Q: Which surface of the target does the binder cover?

A: The target is a putative bacterial acetyltransferase. The site takes in its first strand, the acidic loop that follows, a short helix with its trailing loop, and a few neighbouring residues. All structures and outcomes here are computed, not measured.

Q: The target's sequence is: MRRTVRILLDDPSDPEVAGFLEEHLADVERTSPPDSRHALDIAGLLRPDITFWTARAGAELLGCGALKELDHRHGEIKSMRSSQRHARTGVATRLLRHLIDTARERGYHRLSLETGSAEFFRPARALYLKHGFEHCAPFGDYAQDPNSVYMTLVL

The binder, a nanobody, starts as: EVQLVESGGGVVQPGGSLRLSCAASGFTISDYNMFWYRQAAGIERELIASIIKGYPTVYVDSVKGRFTISRDNSENTMYLQMNSLRAEDTGLYYCTARRLSKGGDRTTLYLYWGQGTLVTVSS

Modelled complex:
């Protein structure tokens, strides 16, 4: 990594970005046809209450993350990913800080997320804990799910 | 001026059909991803159907097989054909159009909402 990492608004339906997102879904999905699930996930990220960013060094896509407005005072982090080739380069931290800063700029009082309970998601859970997120009950329309962990940050 | 205008809503009995229209002016819908949302009283807006360039059309499970999204680029209008309507389909239906434009280091999000058209399914 020899270039400045930039975080920019981006388009989850762009083939490069969608391919990056699809690799993430394949890591955790075993049963559904990829085309149908992927199209639904992309449509979900294009909602008007969701803002999507990528982290890039030049043209190279390093990671992504999104922020959904749950209400005027509460945001949700969605679709946090960073490239495995760039693990330990701080891209996930930069994306998370950007999302937290954006939530504060928007006047949110709380920022929450859902992530996996499986070992695959342990690095993500650790990242959130380091930034002051705490485990919480399901929020919004979520229900208890043994495959899910819910976390929240007071802003 | 940019506008999206929904029409075709109304009162219909369970099992009936409606066709919603979303007419666009001030931009060309073929350049945009297009969506239908609905909002029942006391509930947040729900995405129900989408046209995303390069992807199959997508439907939420509750409407799959009953609703069909389509667009006519020559009329600059998107449609939602709603068949086998149920009481739970009652709500305010919105269309949206979304496009991200990239130019060098700049990105601009174009996102337009319609005003909504009311669908009431009641006996």
């Amino acid at each position: 990594m020899r270039r400045t990492v930039r975080i920019l608004l981006d388009d989850p339906s762009d083939p490069e970005v969608a391919g990056f997102l699809e690799e993430h879904l394949a890591d955790v999905e075993r049963t559904s046809p990829p085309d149908s699930r992927h199209a639904l996930d992309i449509a979900g990220l294009l909602r008007p209450d969701i803002t999507f960013w990528t982290a890039r060094a030049g043209a190279e896509l390093l990671g992504c993350g999104a922020l959904k407005e749950l209400d005027h005072r509460h945001g949700e982090i969605k679709s946090m990913r960073s490239s495995q080739r760039h693990a330990r380069t701080g891209v996930a931290t930069r994306l998370l800080r950007h999302l937290i800063d954006t939530a504060r700029e928007r006047g949110y009082h709380r920022l929450s997320l859902e992530t996996g309970s499986a070992e695959f998601f342990r690095p993500a859970r650790a990242l959130y804990l380091k930034h002051g997120f705490e485990h919480c009950a399901p929020f919004g329309d979520y229900a208890q799910d043994p495959n899910s962990v819910y976390m929240t940050l007071v802003l | 001026e940019v506008q999206l205008v929904e029409s075709g809503g109304g009162v219909v009995q369970p099992g009936g059909s409606l066709r919603l229209s979303c007419a666009a002016s001030g931009f060309t819908i073929s350049d945009y991803n297009m969506f239908w949302y609905r909002q029942a009283a006391g509930i947040e807006r729900e995405l129900i159907a989408s046209i995303i360039k390069g992807y199959p059309t997508v439907y939420v499970d509750s409407v799959k097989g009953r609703f069909t999204i389509s667009r006519d680029n020559s009329e600059n209008t998107m449609y939602l054909q709603m068949n086998s309507l149920r009481a739970e389909d009652t709500g305010l239906y919105y269309c949206t159009a979304r496009r991200l434009s990239k130019g060098g280091d700049r990105t601009t999000l174009y996102l337009y909402w319609g005003q909504g058209t009311l669908v009431t399914v009641s006996s």

Numbering runs sequentially along each chain, with no antibody scheme. The best design so far is the template for each trial. True or false: with Lys102 to Trp in the binder's CDR3, variant and template bind about equally?

A: False; the variant is predicted to bind worse. Neither design has a reliable pose, so contacts cannot say why. Lysine stays.

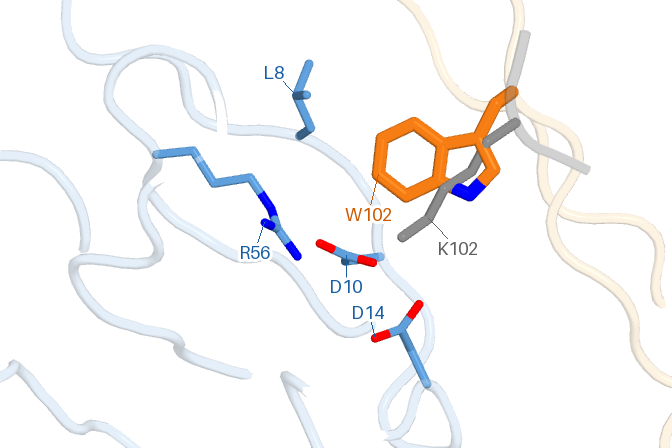
Binder Lys102 to Trp, with the old side chain gray, the new one orange, and target Leu8, Asp10, Asp14 and Arg56 blue. In every panel, a dashed line is a polar contact in that particular model; some don't hold up in repeat predictions, and the text doesn't count them.

Q: If Leu100 to Asn goes into CDR3, is the complex more or less stable?

A: Less stable, by prediction, so the template is unchanged. A polar amide replaces a hydrophobic side chain, but both poses are too uncertain to show what is lost.

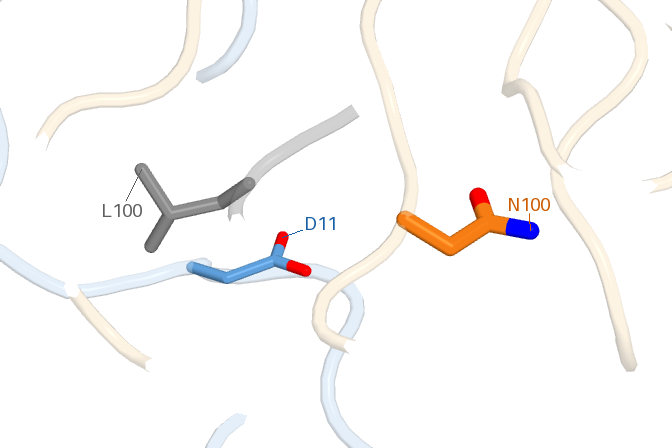
Binder Leu100 to Asn near target Asp11, with the old binder laid onto the new pose.

Q: Does Phe35 to Trp, in CDR1, improve complementarity at the interface?

A: No, modelled binding worsens, and phenylalanine stays. The larger ring may be harder to accommodate, though neither design is placed firmly enough to tell.

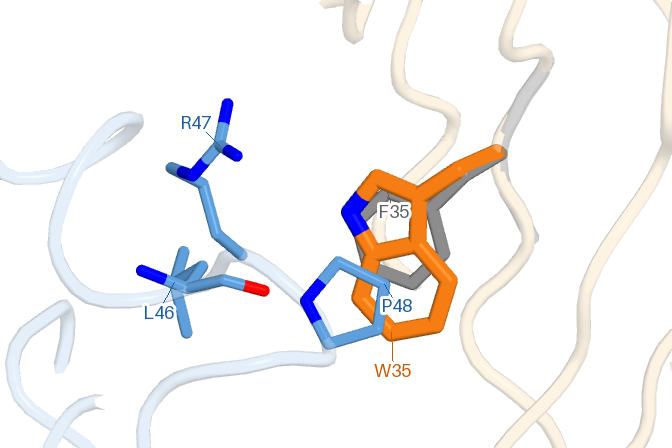
Binder Phe35 to Trp near target Leu46, Arg47 and Pro48, with the old binder overlaid on the new pose.

Q: Would Tyr55 to Ile, in CDR2, help or hurt the interaction?

A: Neither, really: predicted binding is about the same. The template has no settled pose, while the variant's isoleucine rests against target Ile42 in the helix. That contact brings no clear advantage, and tyrosine is kept.

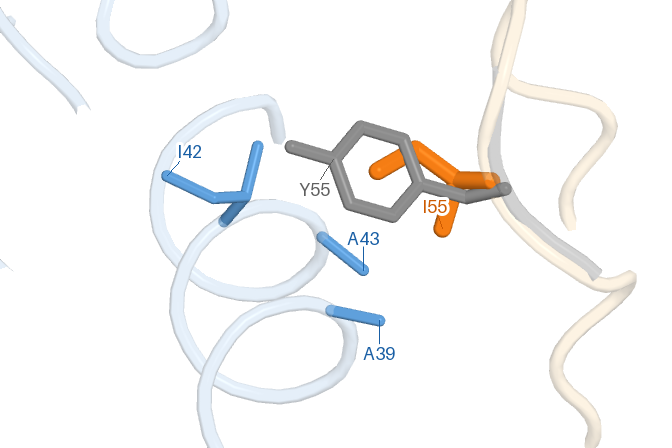
Binder Tyr55 to Ile near target Ala39, Ile42 and Ala43, with the old binder superposed on the new pose.

Q: At the same position, a Tyr55 to Asn variant binds about as well as the template. True or false?

A: False; it is expected to bind worse and is set aside. Neither pose is dependable. Since isoleucine is tolerated and asparagine is not, this position may need a hydrophobic surface.

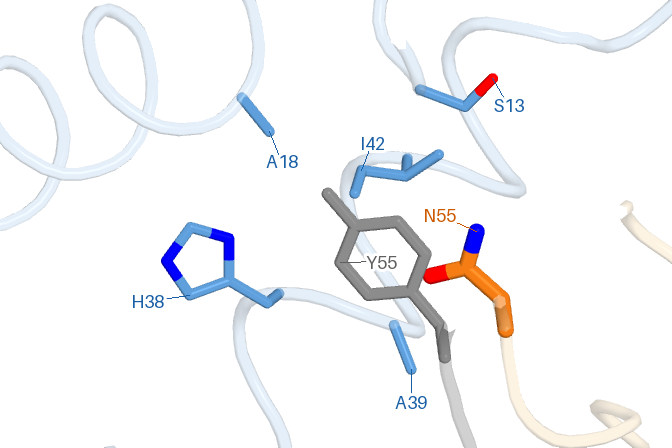
Binder Tyr55 to Asn, with target Ser13, His38, Ala39 and Ile42.

Q: With Asn33 to Val in CDR1, would the complex be more or less stable?

A: Less stable, as computed, so asparagine remains. Valine gives up an amide that can form hydrogen bonds, but without a trustworthy pose for either design the cause stays open.

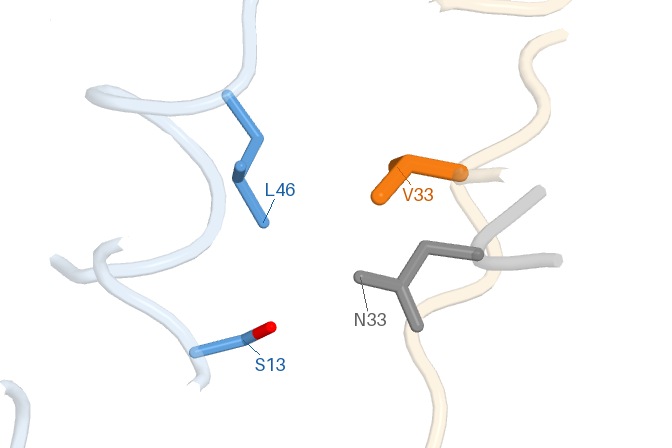
Binder Asn33 to Val, with target Ser13 and Leu46.

Q: Does Leu111 to Val, in CDR3, make for a better fit?

A: Yes, predicted binding improves, and this variant becomes the template. Where the starting design has no reliable placement, the valine now sits against target Pro48, in the loop after the helix. The shorter side chain may let the binder settle there more easily.

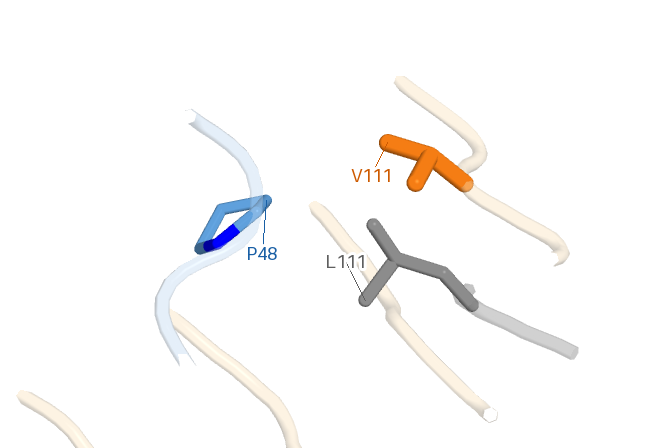
Binder Leu111 to Val, with target Pro48.

Q: Would Leu100 to Phe help or hurt this template?

A: Help, and by a large predicted margin, so it is carried forward. The binder's leucine touches target Asp10 and Asp11. Phenylalanine keeps those contacts and also reaches target Leu9, Pro12 and Leu46. A broad, nonpolar ring seems to suit this surface, which fits the poorer result with asparagine.

Elsewhere, binder Glu44 gains a hydrogen bond to target His72 and leaves the like charge of target Asp71. Binder Lys102 settles against target Asp14 but nears the positive target Arg56. Binder Phe35 and Thr96 lose touch with target Arg47 and Pro48, respectively. Part of the gain may therefore come from a wider adjustment.

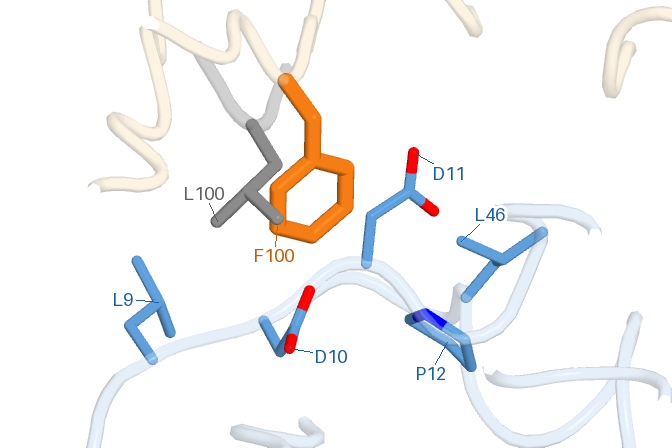
Binder Leu100 to Phe, with target Leu9, Asp10, Asp11, Pro12 and Leu46.

Q: True or false: Arg98 to Lys, in CDR3, leaves binding about equal?

A: False; modelled binding is far worse, and arginine stays. Arginine lies against target Pro48 and hydrogen-bonds to its backbone. Lysine instead touches target Leu46 and Arg47, bonding to their backbones and that of Ile50.

Binder Thr107 and Val111 pick up contacts with target Leu9 and Pro48, respectively. However, binder Glu44 loses its bond to target His72, and binder Lys102 no longer presses on target Asp14, though it also moves clear of target Arg56. The new hydrogen bonds apparently do not make up for the altered fit.

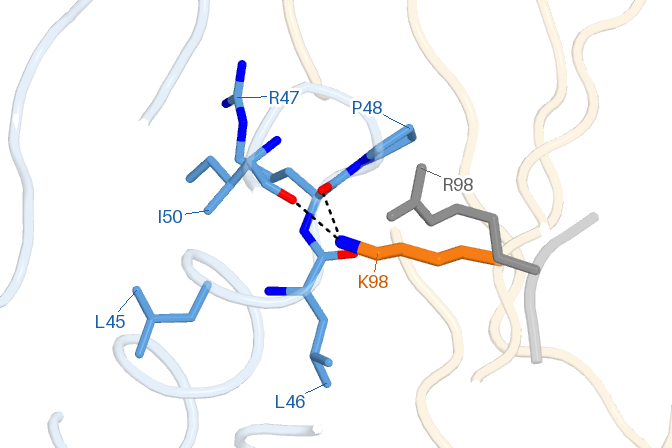
Binder Arg98 to Lys, with target Leu46, Arg47, Pro48 and Ile50.

Q: If Thr107 to Ile goes into CDR3, does the complex gain or lose stability?

A: It is predicted to be far less stable, so threonine is retained. Both side chains touch target Asp10, but in the variant, binder Lys102 loses its salt bridge to that aspartate and its packing against target Asp14. A larger, nonpolar neighbour plausibly disturbs the charge pairing along the acidic loop.

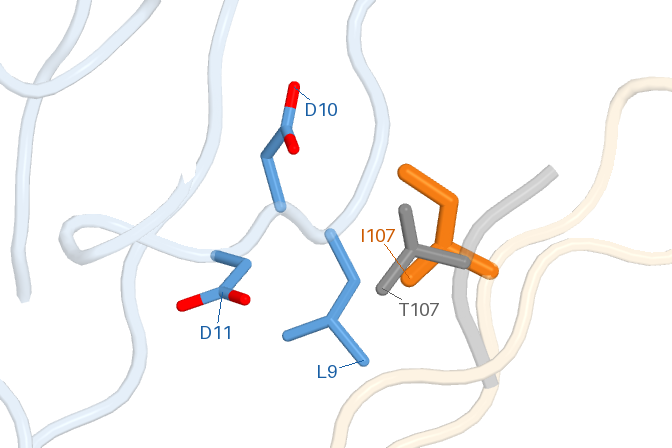
Binder Thr107 to Ile, with target Leu9, Asp10 and Asp11.

Q: Does Lys102 to Arg in the binder improve complementarity?

A: No, computed binding worsens, and the template keeps lysine. Either residue forms salt bridges with target Asp10 and Asp14 and lies near the like charge of target Arg56. Arginine, though, lacks lysine's close packing against target Asp14, which suggests that shape matters here as well as charge.

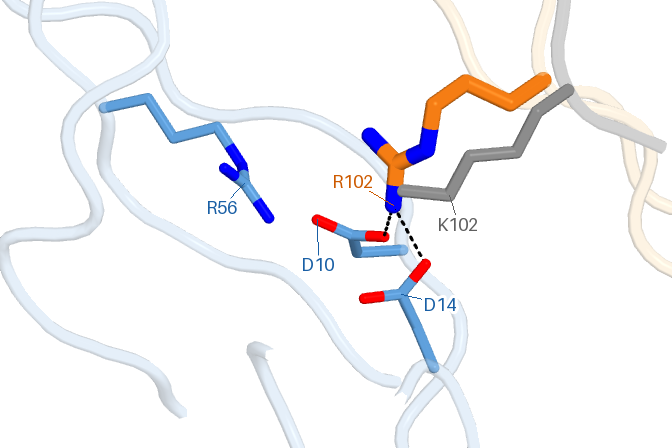
Binder Lys102 to Arg, with target Asp10, Asp14 and Arg56.

Q: Would Thr107 to Leu in the binder help or hurt?

A: Hurt, and badly in the prediction, so it is dropped. Leucine keeps threonine's contact with target Asp10 and adds Asp11. Meanwhile, binder Arg98 shifts its packing from target Pro48 to Leu46 and bonds to the backbones of target Leu46 and Arg47. Binder Phe100 loses target Leu46, and binder Glu44 loses its bond to target His72. Leucine and isoleucine disrupt different contacts, but both suggest that this spot suits a small, polar side chain.

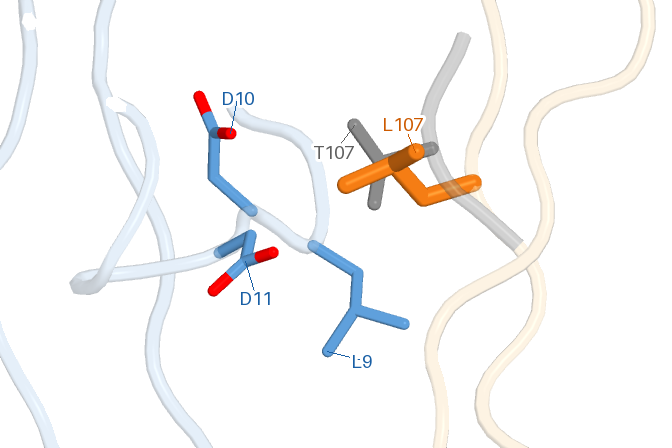
Binder Thr107 to Leu, with target Leu9, Asp10 and Asp11.

Q: In CDR2, Ile52 to Tyr gives about the same binding as the template. True or false?

A: False; the variant is predicted to bind better and becomes the template. Tyrosine preserves isoleucine's packing against target Ala43 and Leu46 and adds a hydrogen bond to the backbone of that alanine. Nearby, binder Tyr55 gains contacts with target Ser13 and Leu46. A ring with a polar tip probably suits the helix because it can both pack and hydrogen-bond.

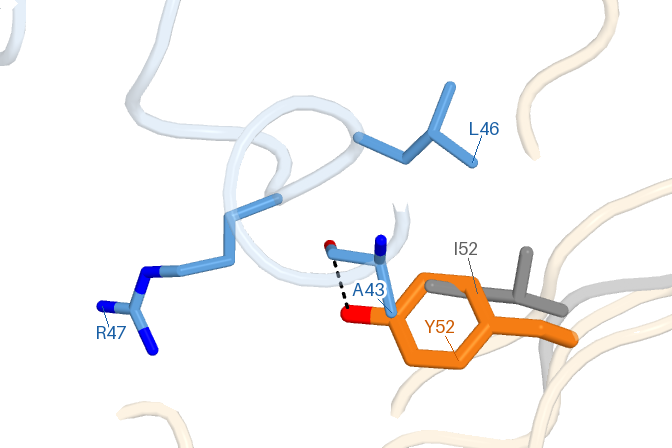
Binder Ile52 to Tyr, with target Ala43, Leu46 and Arg47.

Q: With Tyr52 now in the binder, would Arg98 to Lys make the complex more or less stable?

A: Less stable, as modelled, so arginine stays again. Here arginine simply rests against target Pro48. Lysine keeps that contact, adds target Leu46 and Arg47, and bonds to their backbones and that of Ile50. Binder Lys102 also moves away from target Arg56. These changes look favorable, so the contacts do not explain the result.

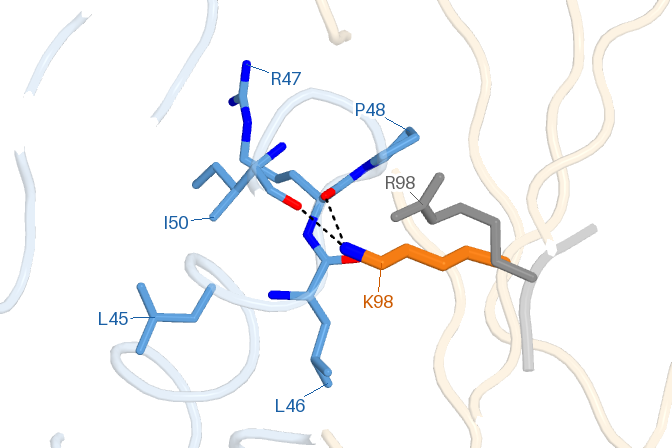
Binder Arg98 to Lys, with target Leu45, Leu46, Arg47, Pro48 and Ile50.

Q: Does Phe35 to Tyr in the binder improve the fit?

A: No, predicted binding is essentially unchanged, and phenylalanine is kept. Both rings lie against target Pro48, and tyrosine adds a hydrogen bond to the backbone of target Leu46. Binder Pro56 gains contact with target Ala39, while binder Tyr55 loses target Leu46, so gains and losses may cancel.

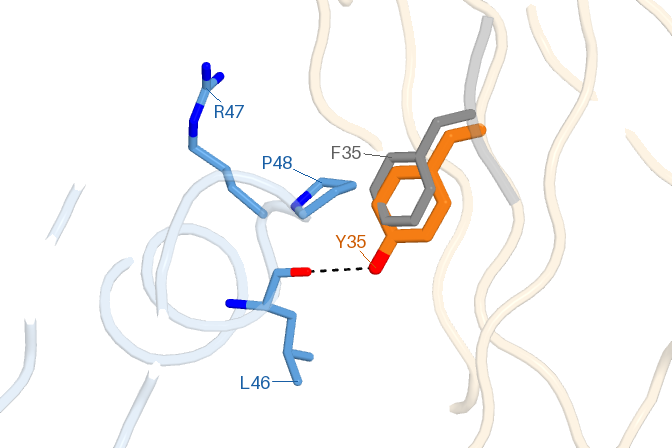
Binder Phe35 to Tyr, with target Leu46, Arg47 and Pro48.

Q: Would Tyr55 to Leu in the binder help or hurt?

A: Neither, really; expected binding is similar, and the template stands. Leucine keeps tyrosine's contacts with target Ile42 and Ala43, trading Ser13 and Leu46 for Ala39. Binder Pro56 also reaches target Ala39, and binder Phe100 reaches target Leu9. As with isoleucine, hydrophobic contact with the helix seems to be enough.

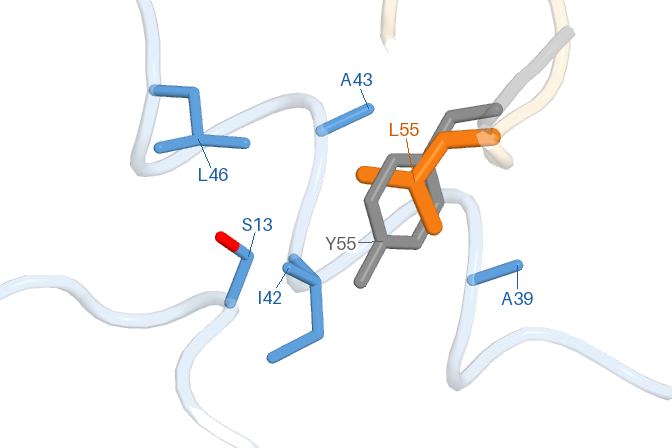
Binder Tyr55 to Leu, with target Ser13, Ala39, Ile42, Ala43 and Leu46.

Q: Which design ranks best overall?

A: The one combining the replacements Ile52 to Tyr, Leu100 to Phe and Leu111 to Val. It has a confidently modelled interface and is predicted to bind far better than the start.

Its sequence is: EVQLVESGGGVVQPGGSLRLSCAASGFTISDYNMFWYRQAAGIERELIASIYKGYPTVYVDSVKGRFTISRDNSENTMYLQMNSLRAEDTGLYYCTARRFSKGGDRTTLYVYWGQGTLVTVSS

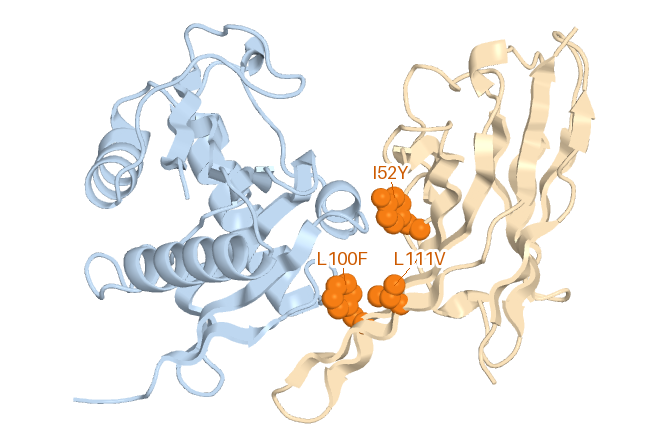
The whole final complex, with the target pale blue, the binder pale orange, and side chains that differ from the start as orange spheres.

Q: What does this target want from a binder?

A: Along the target's acidic loop, the predictions favor an aromatic binder Phe100 over Asp10, Asp11 and Pro12, a positive binder Lys102 paired with Asp10 and Asp14, and a small, polar binder Thr107 beside Asp10. Against the helix, they favor binder Tyr52, which packs and hydrogen-bonds, and a side chain with hydrophobic surface at binder position 55.

Target Pro48 is met by binder Phe35, Tyr37 and Arg98. Valine is favored over leucine at binder position 111, although its contact with that proline is absent from the final model. Binder Glu44, Leu47, Asp105 and Arg106 meet target His72, Arg47, Arg6 and Leu8, respectively, but no trial varies them.

In the binder, the predictions argue against tryptophan at 35 or 102, asparagine at 55 or 100, valine at 33, and larger aliphatic side chains at 107. They also disfavor exchanging lysine and arginine at 98 or 102: keeping the charge, or even adding hydrogen bonds, does not ensure a better fit.